The target is a DUF4214 domain-containing protein from an unclassified Caulobacter.

Target sequence: MTAGDRFIQSAPLKARFRDAHERRAYQRALEVARRIVDDPSLLEKGRAFLDRFVKDDPRQRRGYALWIETLRLEPEQVVRLLIADDEQGAFLRETAPVFTTISPDMARQLTSRSA

Starting antibody Fv, with heavy and light chains each numbered sequentially: VH: EVKLHQSGAELVNPGASVKISCKAPGYTFNFHMTEWVKQRPGHGLEWIGEILPNYGIKNYNEKFKDKATFTADTSSNTAYMQLSSLTSDDSAVYYCAKYQEGYWGQGTTVTVSS VL: DIELTQSPSSMYASLGERVTITCKASQDIGGLLNWFQQKPGKSPKTLIYHEDVLLDGVPSRFSGSGSGQDYSLIISSLEFEDMGIYYCLQHDGRTQTFGGGTKLELK

Structure prediction before any mutation:
Amino acid sequence: MTAGDRFIQSAPLKARFRDAHERRAYQRALEVARRIVDDPSLLEKGRAFLDRFVKDDPRQRRGYALWIETLRLEPEQVVRLLIADDEQGAFLRETAPVFTTISPDMARQLTSRSA
Amino acid sequence: EVKLHQSGAELVNPGASVKISCKAPGYTFNFHMTEWVKQRPGHGLEWIGEILPNYGIKNYNEKFKDKATFTADTSSNTAYMQLSSLTSDDSAVYYCAKYQEGYWGQGTTVTVSS
Amino acid sequence: DIELTQSPSSMYASLGERVTITCKASQDIGGLLNWFQQKPGKSPKTLIYHEDVLLDGVPSRFSGSGSGQDYSLIISSLEFEDMGIYYCLQHDGRTQTFGGGTKLELK
């Protein structure tokens, strides 16, 4: 059982969803958070994504302002915000940079969980 | 109105404590950090620290970690800063702010009597 | 702590003049720099965040530029209402730090 597994098992998680699409998006975010806890260097990939795609455009920086601020935080704090059941957490998930790739097989498994 | 509202001026004795409040508009209390800033008369601005209320995230300037304590009440959309063991060096105007939203409180003047 | 050296500490300028205020950081701060204006007796006001992102309602004559350690606030054509003290702030480090301020006065 990894540190990421323990983090997810103990975290206060979002339990209510409007539809299956929202649930799948949240399950993907949980997997991203779990992987970041297991390997905090994945945050560097998110920073690199922002540097590559938004660095030279103030209008794009305005759109990613919350993520720019969030990535100043410690890895554990970042993942707590990413999975939070509130308006800020939802906005962060909707606008997240790429931290890691979730395989089609893993994505299918996440959507089939019942427990 | 989208301004941060701070509690009123305080005149206090040395060694006392004060608690400054900062009420955010109802829609944005937990969005972006609430920053706390000190300005002594005739001086520039000095960062005290920041809080993100619902997440228990608090970051203090090391200079102020034994002076200031941040708390919040999410039901009233209010952040607090308590200043302890007051001395004349603590006499200043204190601001709360949310930089990226452009919100600054009106300031709270604390005067520590001699 | 990351130090910010703000220059000049004070200046006089004429209406319509292009004004440049600089802020130099002691290390690369990756554009995590804000600019504020403070008029006498008033709270600070955010002008720019993240180096060059202008707040809504701030006049377009204000702009920011820079990278790494070197940043500037530019007023393309000075107006009477622009008098006051300007501060930069870095928030890349664990402790945020303000520059010493630049007092801008009419010539």

All structures and binding effects described here are computed predictions, and none has been measured.

## Trial 1

The first template is the starting design. Heavy F31 (CDR-H1) rests against target L66, Q88 and F91, heavy I57 (CDR-H2) against target L73 and Q77, and light Y49 (framework) against target A65. Which way do heavy F31Y, heavy I57Y and light Y49R together shift affinity?

Prediction: Downward; affinity likely drops sharply. No reliable pose emerges, so no single replacement can be blamed. The template stays.

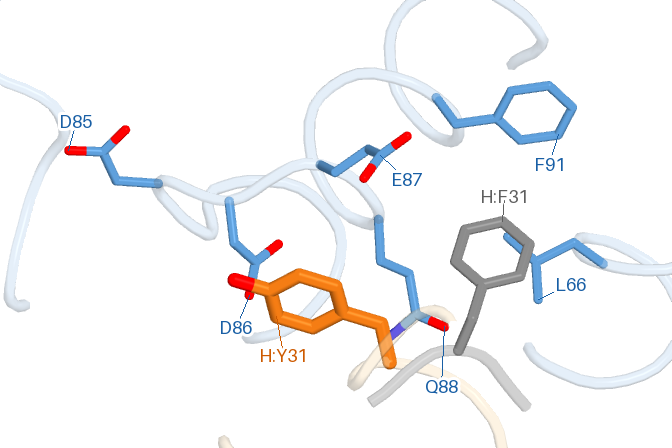
Heavy F31Y, laid onto the template's pose near target L66, Q88 and F91, with the old side chain gray, the new one orange and target residues blue. Dashes in these pictures mark polar contacts in a single prediction; the description keeps to bonds found in a majority of the models.

## Trial 2

Heavy F31Y now comes alone, adding a hydroxyl to the ring that touches target L66, Q88 and F91. Does the binder attach better than before?

Prediction: No, it is expected to attach less well. Heavy Y31 lies against target Q88 and makes a backbone hydrogen bond to it, but leaves target L66 and F91. The polar tip probably suits this greasy patch poorly. The template stays.

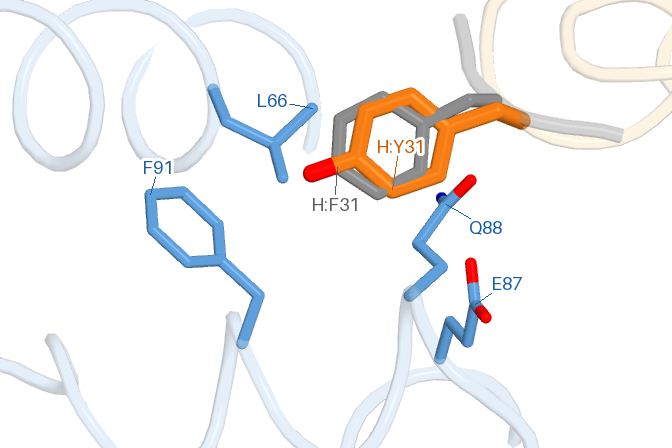
Heavy F31Y beside target L66, E87, Q88 and F91.

## Trial 3

Heavy M33 (CDR-H1) grazes target L73. Light H50 (CDR-L2) touches target A65, I68 and E69, light H91 (CDR-L3) touches target R72, and both histidines hydrogen-bond to target E69. Do heavy M33L, light H50F and light H91N improve or worsen binding?

Prediction: They worsen modelled binding greatly. Without a dependable pose, contacts offer no explanation, and the template is kept.

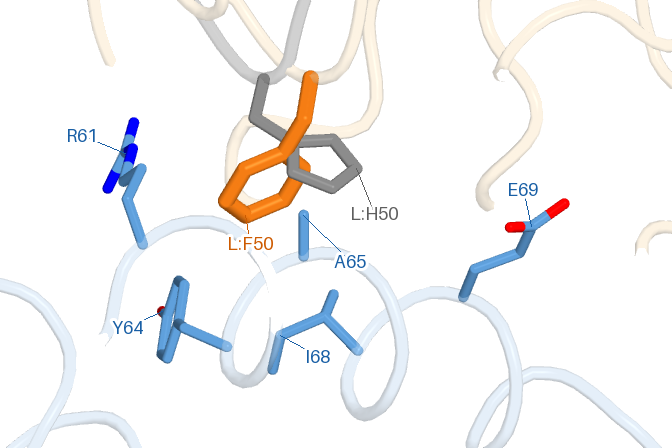
Light H50F with target R61, Y64, A65, I68 and E69.

## Trial 4

Heavy H32 (CDR-H1) only brushes target L66 and Q88, while heavy Y99 (CDR-H3) and light D92 (CDR-L3) make no lasting contact. True or false: heavy H32F, heavy Y99F and light D92Y change binding very little.

Prediction: False; computed binding improves. Heavy F32 settles against target A65 and L66, nonpolar helix residues that plausibly prefer phenylalanine to histidine. Heavy F99 still has no steady partner, and light Y92 skims target R72. The credit cannot be divided, and all three enter the template.

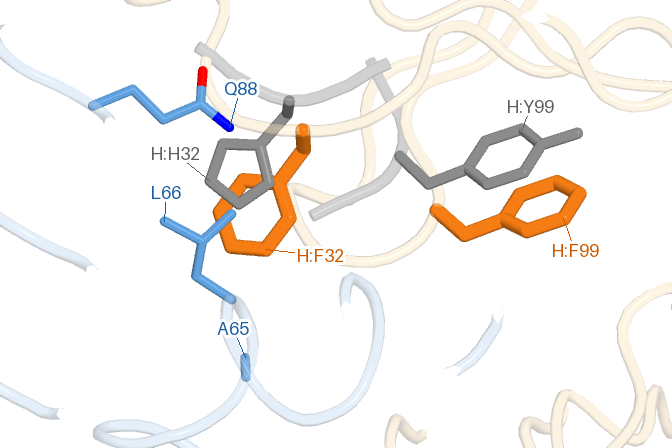
Heavy H32F and Y99F with target A65, L66 and Q88.

## Trial 5

Heavy F31 now contacts target L66, E87, Q88 and F91. Heavy N59 (CDR-H2) is just within reach of target L73 and Q77, as light Y92 is of target R72. Are heavy F31I, heavy N59P and light Y92N favourable or unfavourable?

Prediction: Strongly unfavourable for expected binding, with no trustworthy pose. Removing aromatic rings or constraining the backbone with proline could each contribute. The template is unchanged.

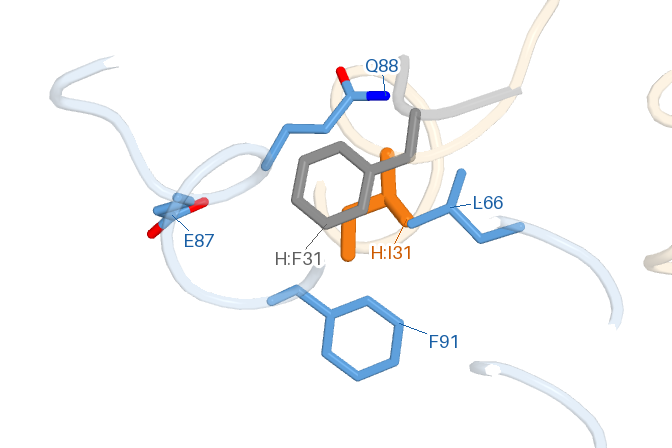
Heavy F31I near target L66, E87, Q88 and F91.

## Trial 6

Heavy F31 covers the patch around target L66 and F91. Light D52 (CDR-L2) forms a salt bridge with target R61, and light R94 (CDR-L3) forms one with target E74. Predict the direction in which heavy F31Q, light D52N and light R94Q shift affinity.

Prediction: Downward; affinity likely falls. Heavy Q31 gives up the patch for a hydrogen bond to target R62. The neutral amides at light 52 and 94 lose both salt bridges, and acidic heavy E35 and E50 end up near acidic target E69. Poorer packing and charge pairing may both matter. The template stays.

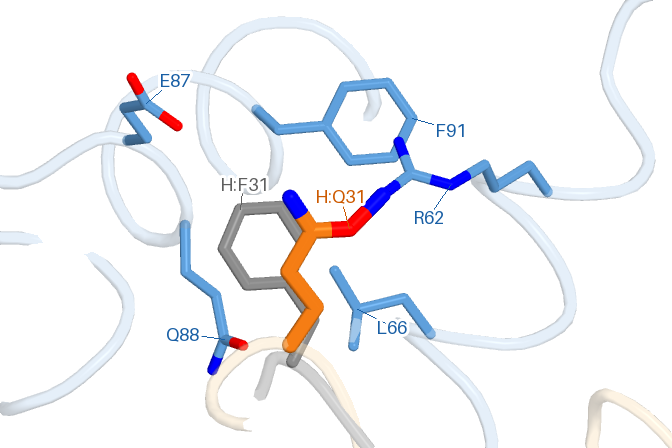
Heavy F31Q among target R62, L66, E87, Q88 and F91.

## Trial 7

Light H91 hydrogen-bonds to target E69, and light H91G removes its side chain. Does the binder attach better afterwards?

Prediction: Yes, it is predicted to attach far better. Light G91 hardly touches target R72, and hydrogen bonds elsewhere disappear, including that of heavy Q100 to target E69. However, heavy F29 now meets target R62 and F91, and heavy F32 reaches target E69. Removing bulk may let CDR-H1 seat more closely. This variant becomes the template.

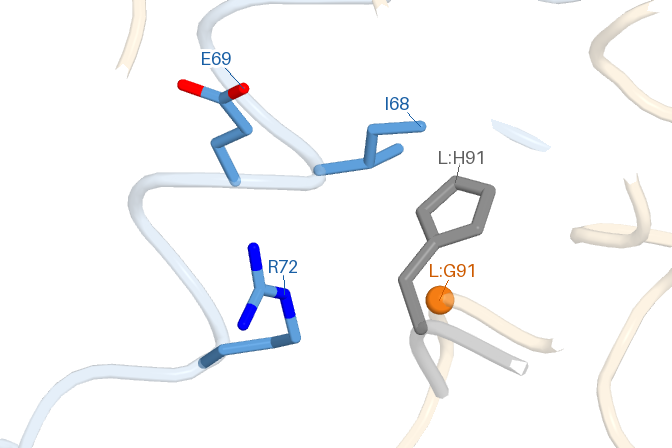
Light H91G beside target I68, E69 and R72.

## Trial 8

Heavy Y55 (CDR-H2) lies across target L81, A84, D86 and Q88 and hydrogen-bonds to target D86. Does heavy Y55N improve or worsen binding?

Prediction: It worsens computed binding severely, leaving no credible pose. Asparagine can form hydrogen bonds but probably lacks the reach and broad surface to span this helix and loop. The template is kept.

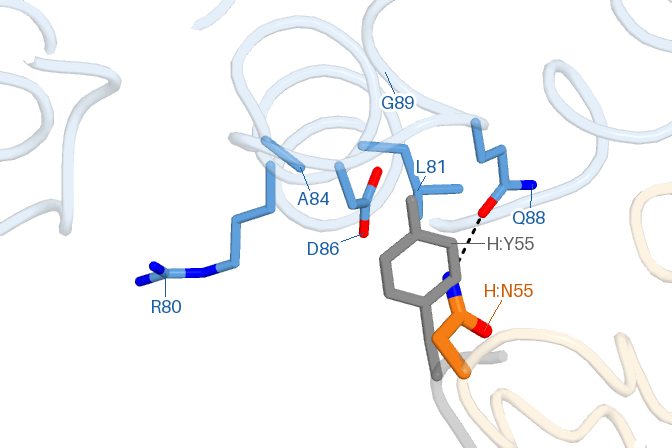
Heavy Y55N with target R80, L81, A84, D86, Q88 and G89.

## Trial 9

Heavy F31 contacts target L66, E87, Q88 and F91. Light L32 (CDR-L1) touches target I68, and light H50 touches target Y64, A65 and I68. True or false: heavy F31L, light L32I and light H50Y change binding very little.

Prediction: False; modelled binding deteriorates greatly. Heavy L31 retains only target Q88, light I32 keeps target I68, and light Y50 loses it. Hydrophobicity alone may not be enough at heavy 31, though this trial cannot separate the three effects. The template stays.

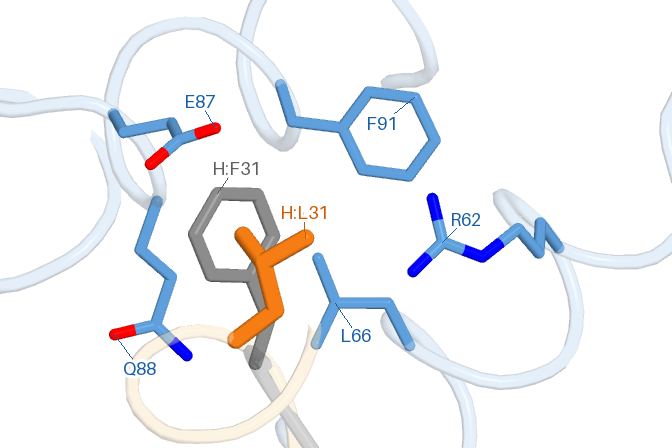
Heavy F31L near target R62, L66, E87, Q88 and F91.

## Trial 10

Heavy F29 (CDR-H1) sits against target R62 and F91. Is heavy F29L favourable or unfavourable?

Prediction: Highly unfavourable for predicted binding. Heavy L29 finds no stable partner, and heavy F32 loses target A65 and L66. A flat ring suits both arginine and aromatic neighbours, and it may also hold the loop in position. The template is unchanged.

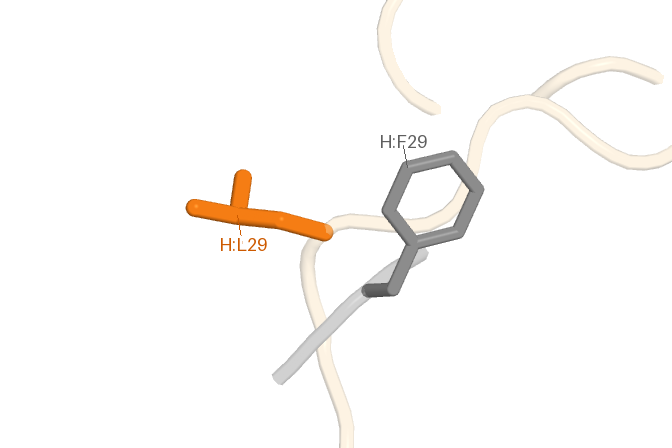
Heavy F29L, with the old binder laid onto the new pose and no target residue close enough to draw.

## Trial 11

Heavy F31 touches target L66, E87, Q88 and F91, and heavy F32 touches target A65, L66 and E69. Light E51 (CDR-L2) forms a salt bridge with target K55. Which way do heavy F31I, heavy F32L and light E51D move affinity?

Prediction: Downward; affinity likely drops steeply. Heavy I31 and light D51 make no steady contact, and heavy L32 keeps only target L66. The smaller side chains seem to fall short, even where charge is conserved. The template stays.

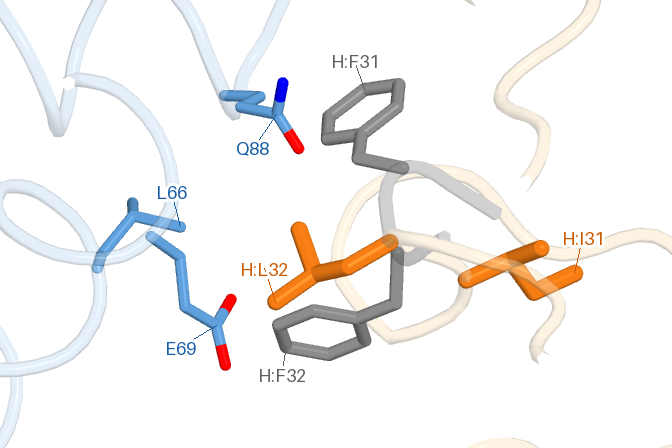
Heavy F31I and F32L with target L66, E69 and Q88, the old binder laid onto the new pose.

## Trial 12

Heavy F31 covers target L66, E87, Q88 and F91, heavy Y55 spans target L81, A84, D86 and Q88, and light L32 touches target I68. After heavy F31Y, heavy Y55S and light L32S, does the binder attach better?

Prediction: No, it is expected to attach far less well. Heavy Y31 hydrogen-bonds to target E87 and Q88 but again abandons target L66 and F91. Heavy S55 merely grazes target L81, and light S32 trades target I68 for a hydrogen bond to target R47. The new polar contacts apparently cannot repay the lost packing. The template is kept.

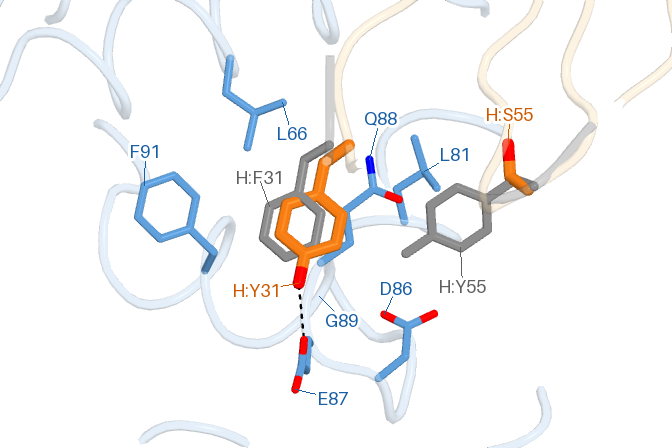
Heavy F31Y and Y55S with target L66, L81, D86, E87, Q88 and F91.

## Trial 13

Heavy F32 rests on target A65, L66 and E69, heavy E50 (CDR-H2) forms a salt bridge with target R72, and light L32 contacts target I68. Do heavy F32L, heavy E50F and light L32R improve or worsen binding?

Prediction: They worsen modelled binding greatly. Heavy L32 only brushes target L66 and E69. Heavy F50 lies against target R72 and L73 without the salt bridge. Light R32 pairs with target D51 but also crowds positively charged target R47. Any of these changes may contribute, and the template stays.

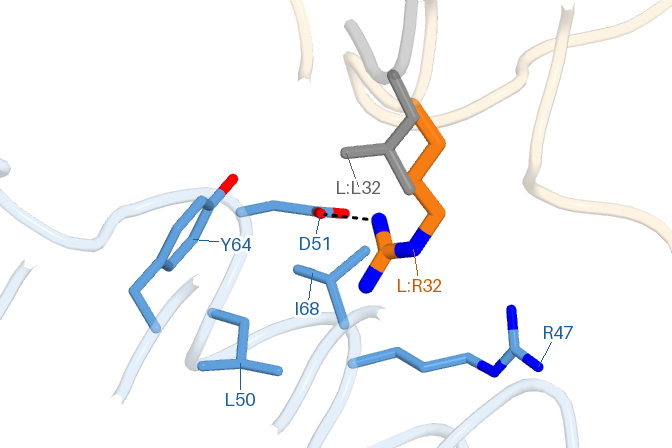
Light L32R among target R47, L50, D51, Y64 and I68.

## Trial 14

Heavy F32I comes alone, replacing the ring that touches target A65, L66 and E69. True or false: binding changes very little.

Prediction: False; computed binding deteriorates sharply. Heavy I32 has no lasting contact, the pose shifts, heavy F29 leaves target R62 and F91, and heavy F31 leaves target L66. The ring at heavy 32 probably helps seat the whole loop. The template is unchanged.

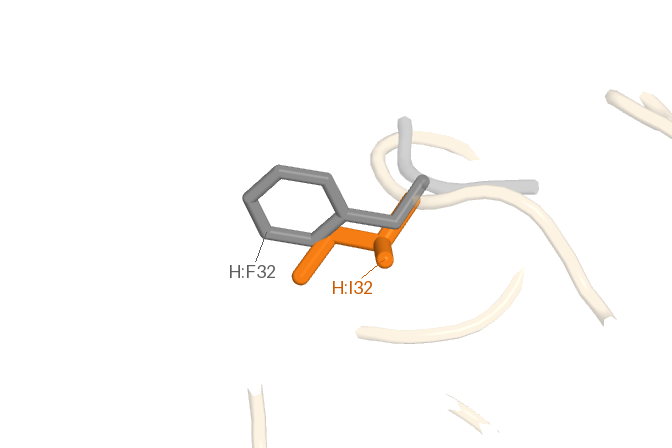
Heavy F32I, with the old binder laid onto the new pose and no target residue near enough to draw.

## Trial 15

Heavy I57 contacts target L73 and Q77, and heavy I57V shortens it by one carbon. Is this favourable or unfavourable?

Prediction: Strongly unfavourable for expected binding. Heavy V57 keeps both partners, so local contacts do not explain the size of the drop. Farther away, heavy F29 loses target R62 and F91, which may reflect subtly altered seating. The template stays.

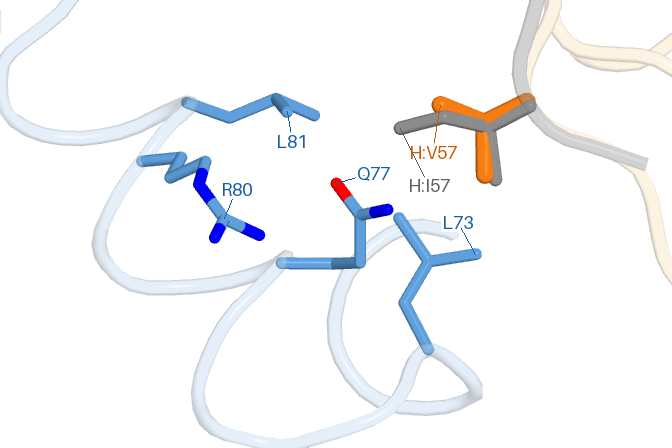
Heavy I57V beside target L73, Q77, R80 and L81.

## What the predictions favor

The best design comes from trial 7 and carries heavy H32F, heavy Y99F, light D92Y and light H91G. It is predicted to bind far better than the starting design.

Final sequence: VH: EVKLHQSGAELVNPGASVKISCKAPGYTFNFFMTEWVKQRPGHGLEWIGEILPNYGIKNYNEKFKDKATFTADTSSNTAYMQLSSLTSDDSAVYYCAKFQEGYWGQGTTVTVSS VL: DIELTQSPSSMYASLGERVTITCKASQDIGGLLNWFQQKPGKSPKTLIYHEDVLLDGVPSRFSGSGSGQDYSLIISSLEFEDMGIYYCLQGYGRTQTFGGGTKLELK

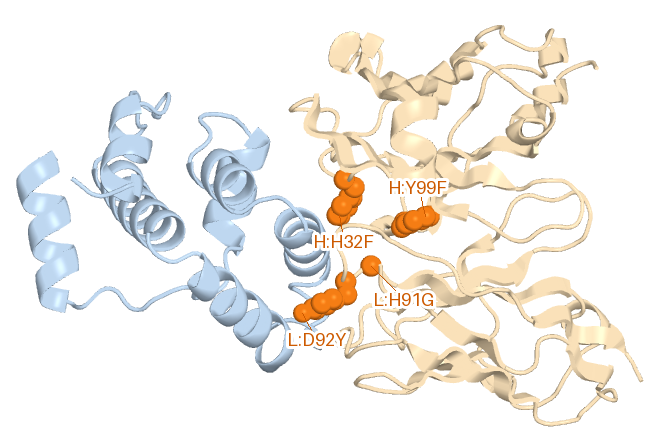
The whole final complex, with the target pale blue, the binder pale orange and side chains that differ from the start as orange spheres.

The predictions favor phenylalanines at heavy 29, 31 and 32, which together cover target R62, A65, L66, E69, E87, Q88 and F91. They also favor tyrosine at heavy 55, spanning target L81, A84, D86 and Q88, and isoleucine at heavy 57 against target L73 and Q77. At light 91, glycine outperforms histidine, probably by making room. The separate contributions of heavy F99 and light Y92 remain unknown.

The best design also places light L32 and H50 against target I68, and pairs heavy E50 with target R72, light E51 with target K55 and light R94 with target E74. These positions change only alongside others, so the case for keeping them is less certain.

The models argue against swapping the CDR-H1 rings for aliphatic side chains, adding a polar tip at heavy 31, shrinking heavy 55 or 57, and trading broad packing for isolated hydrogen bonds.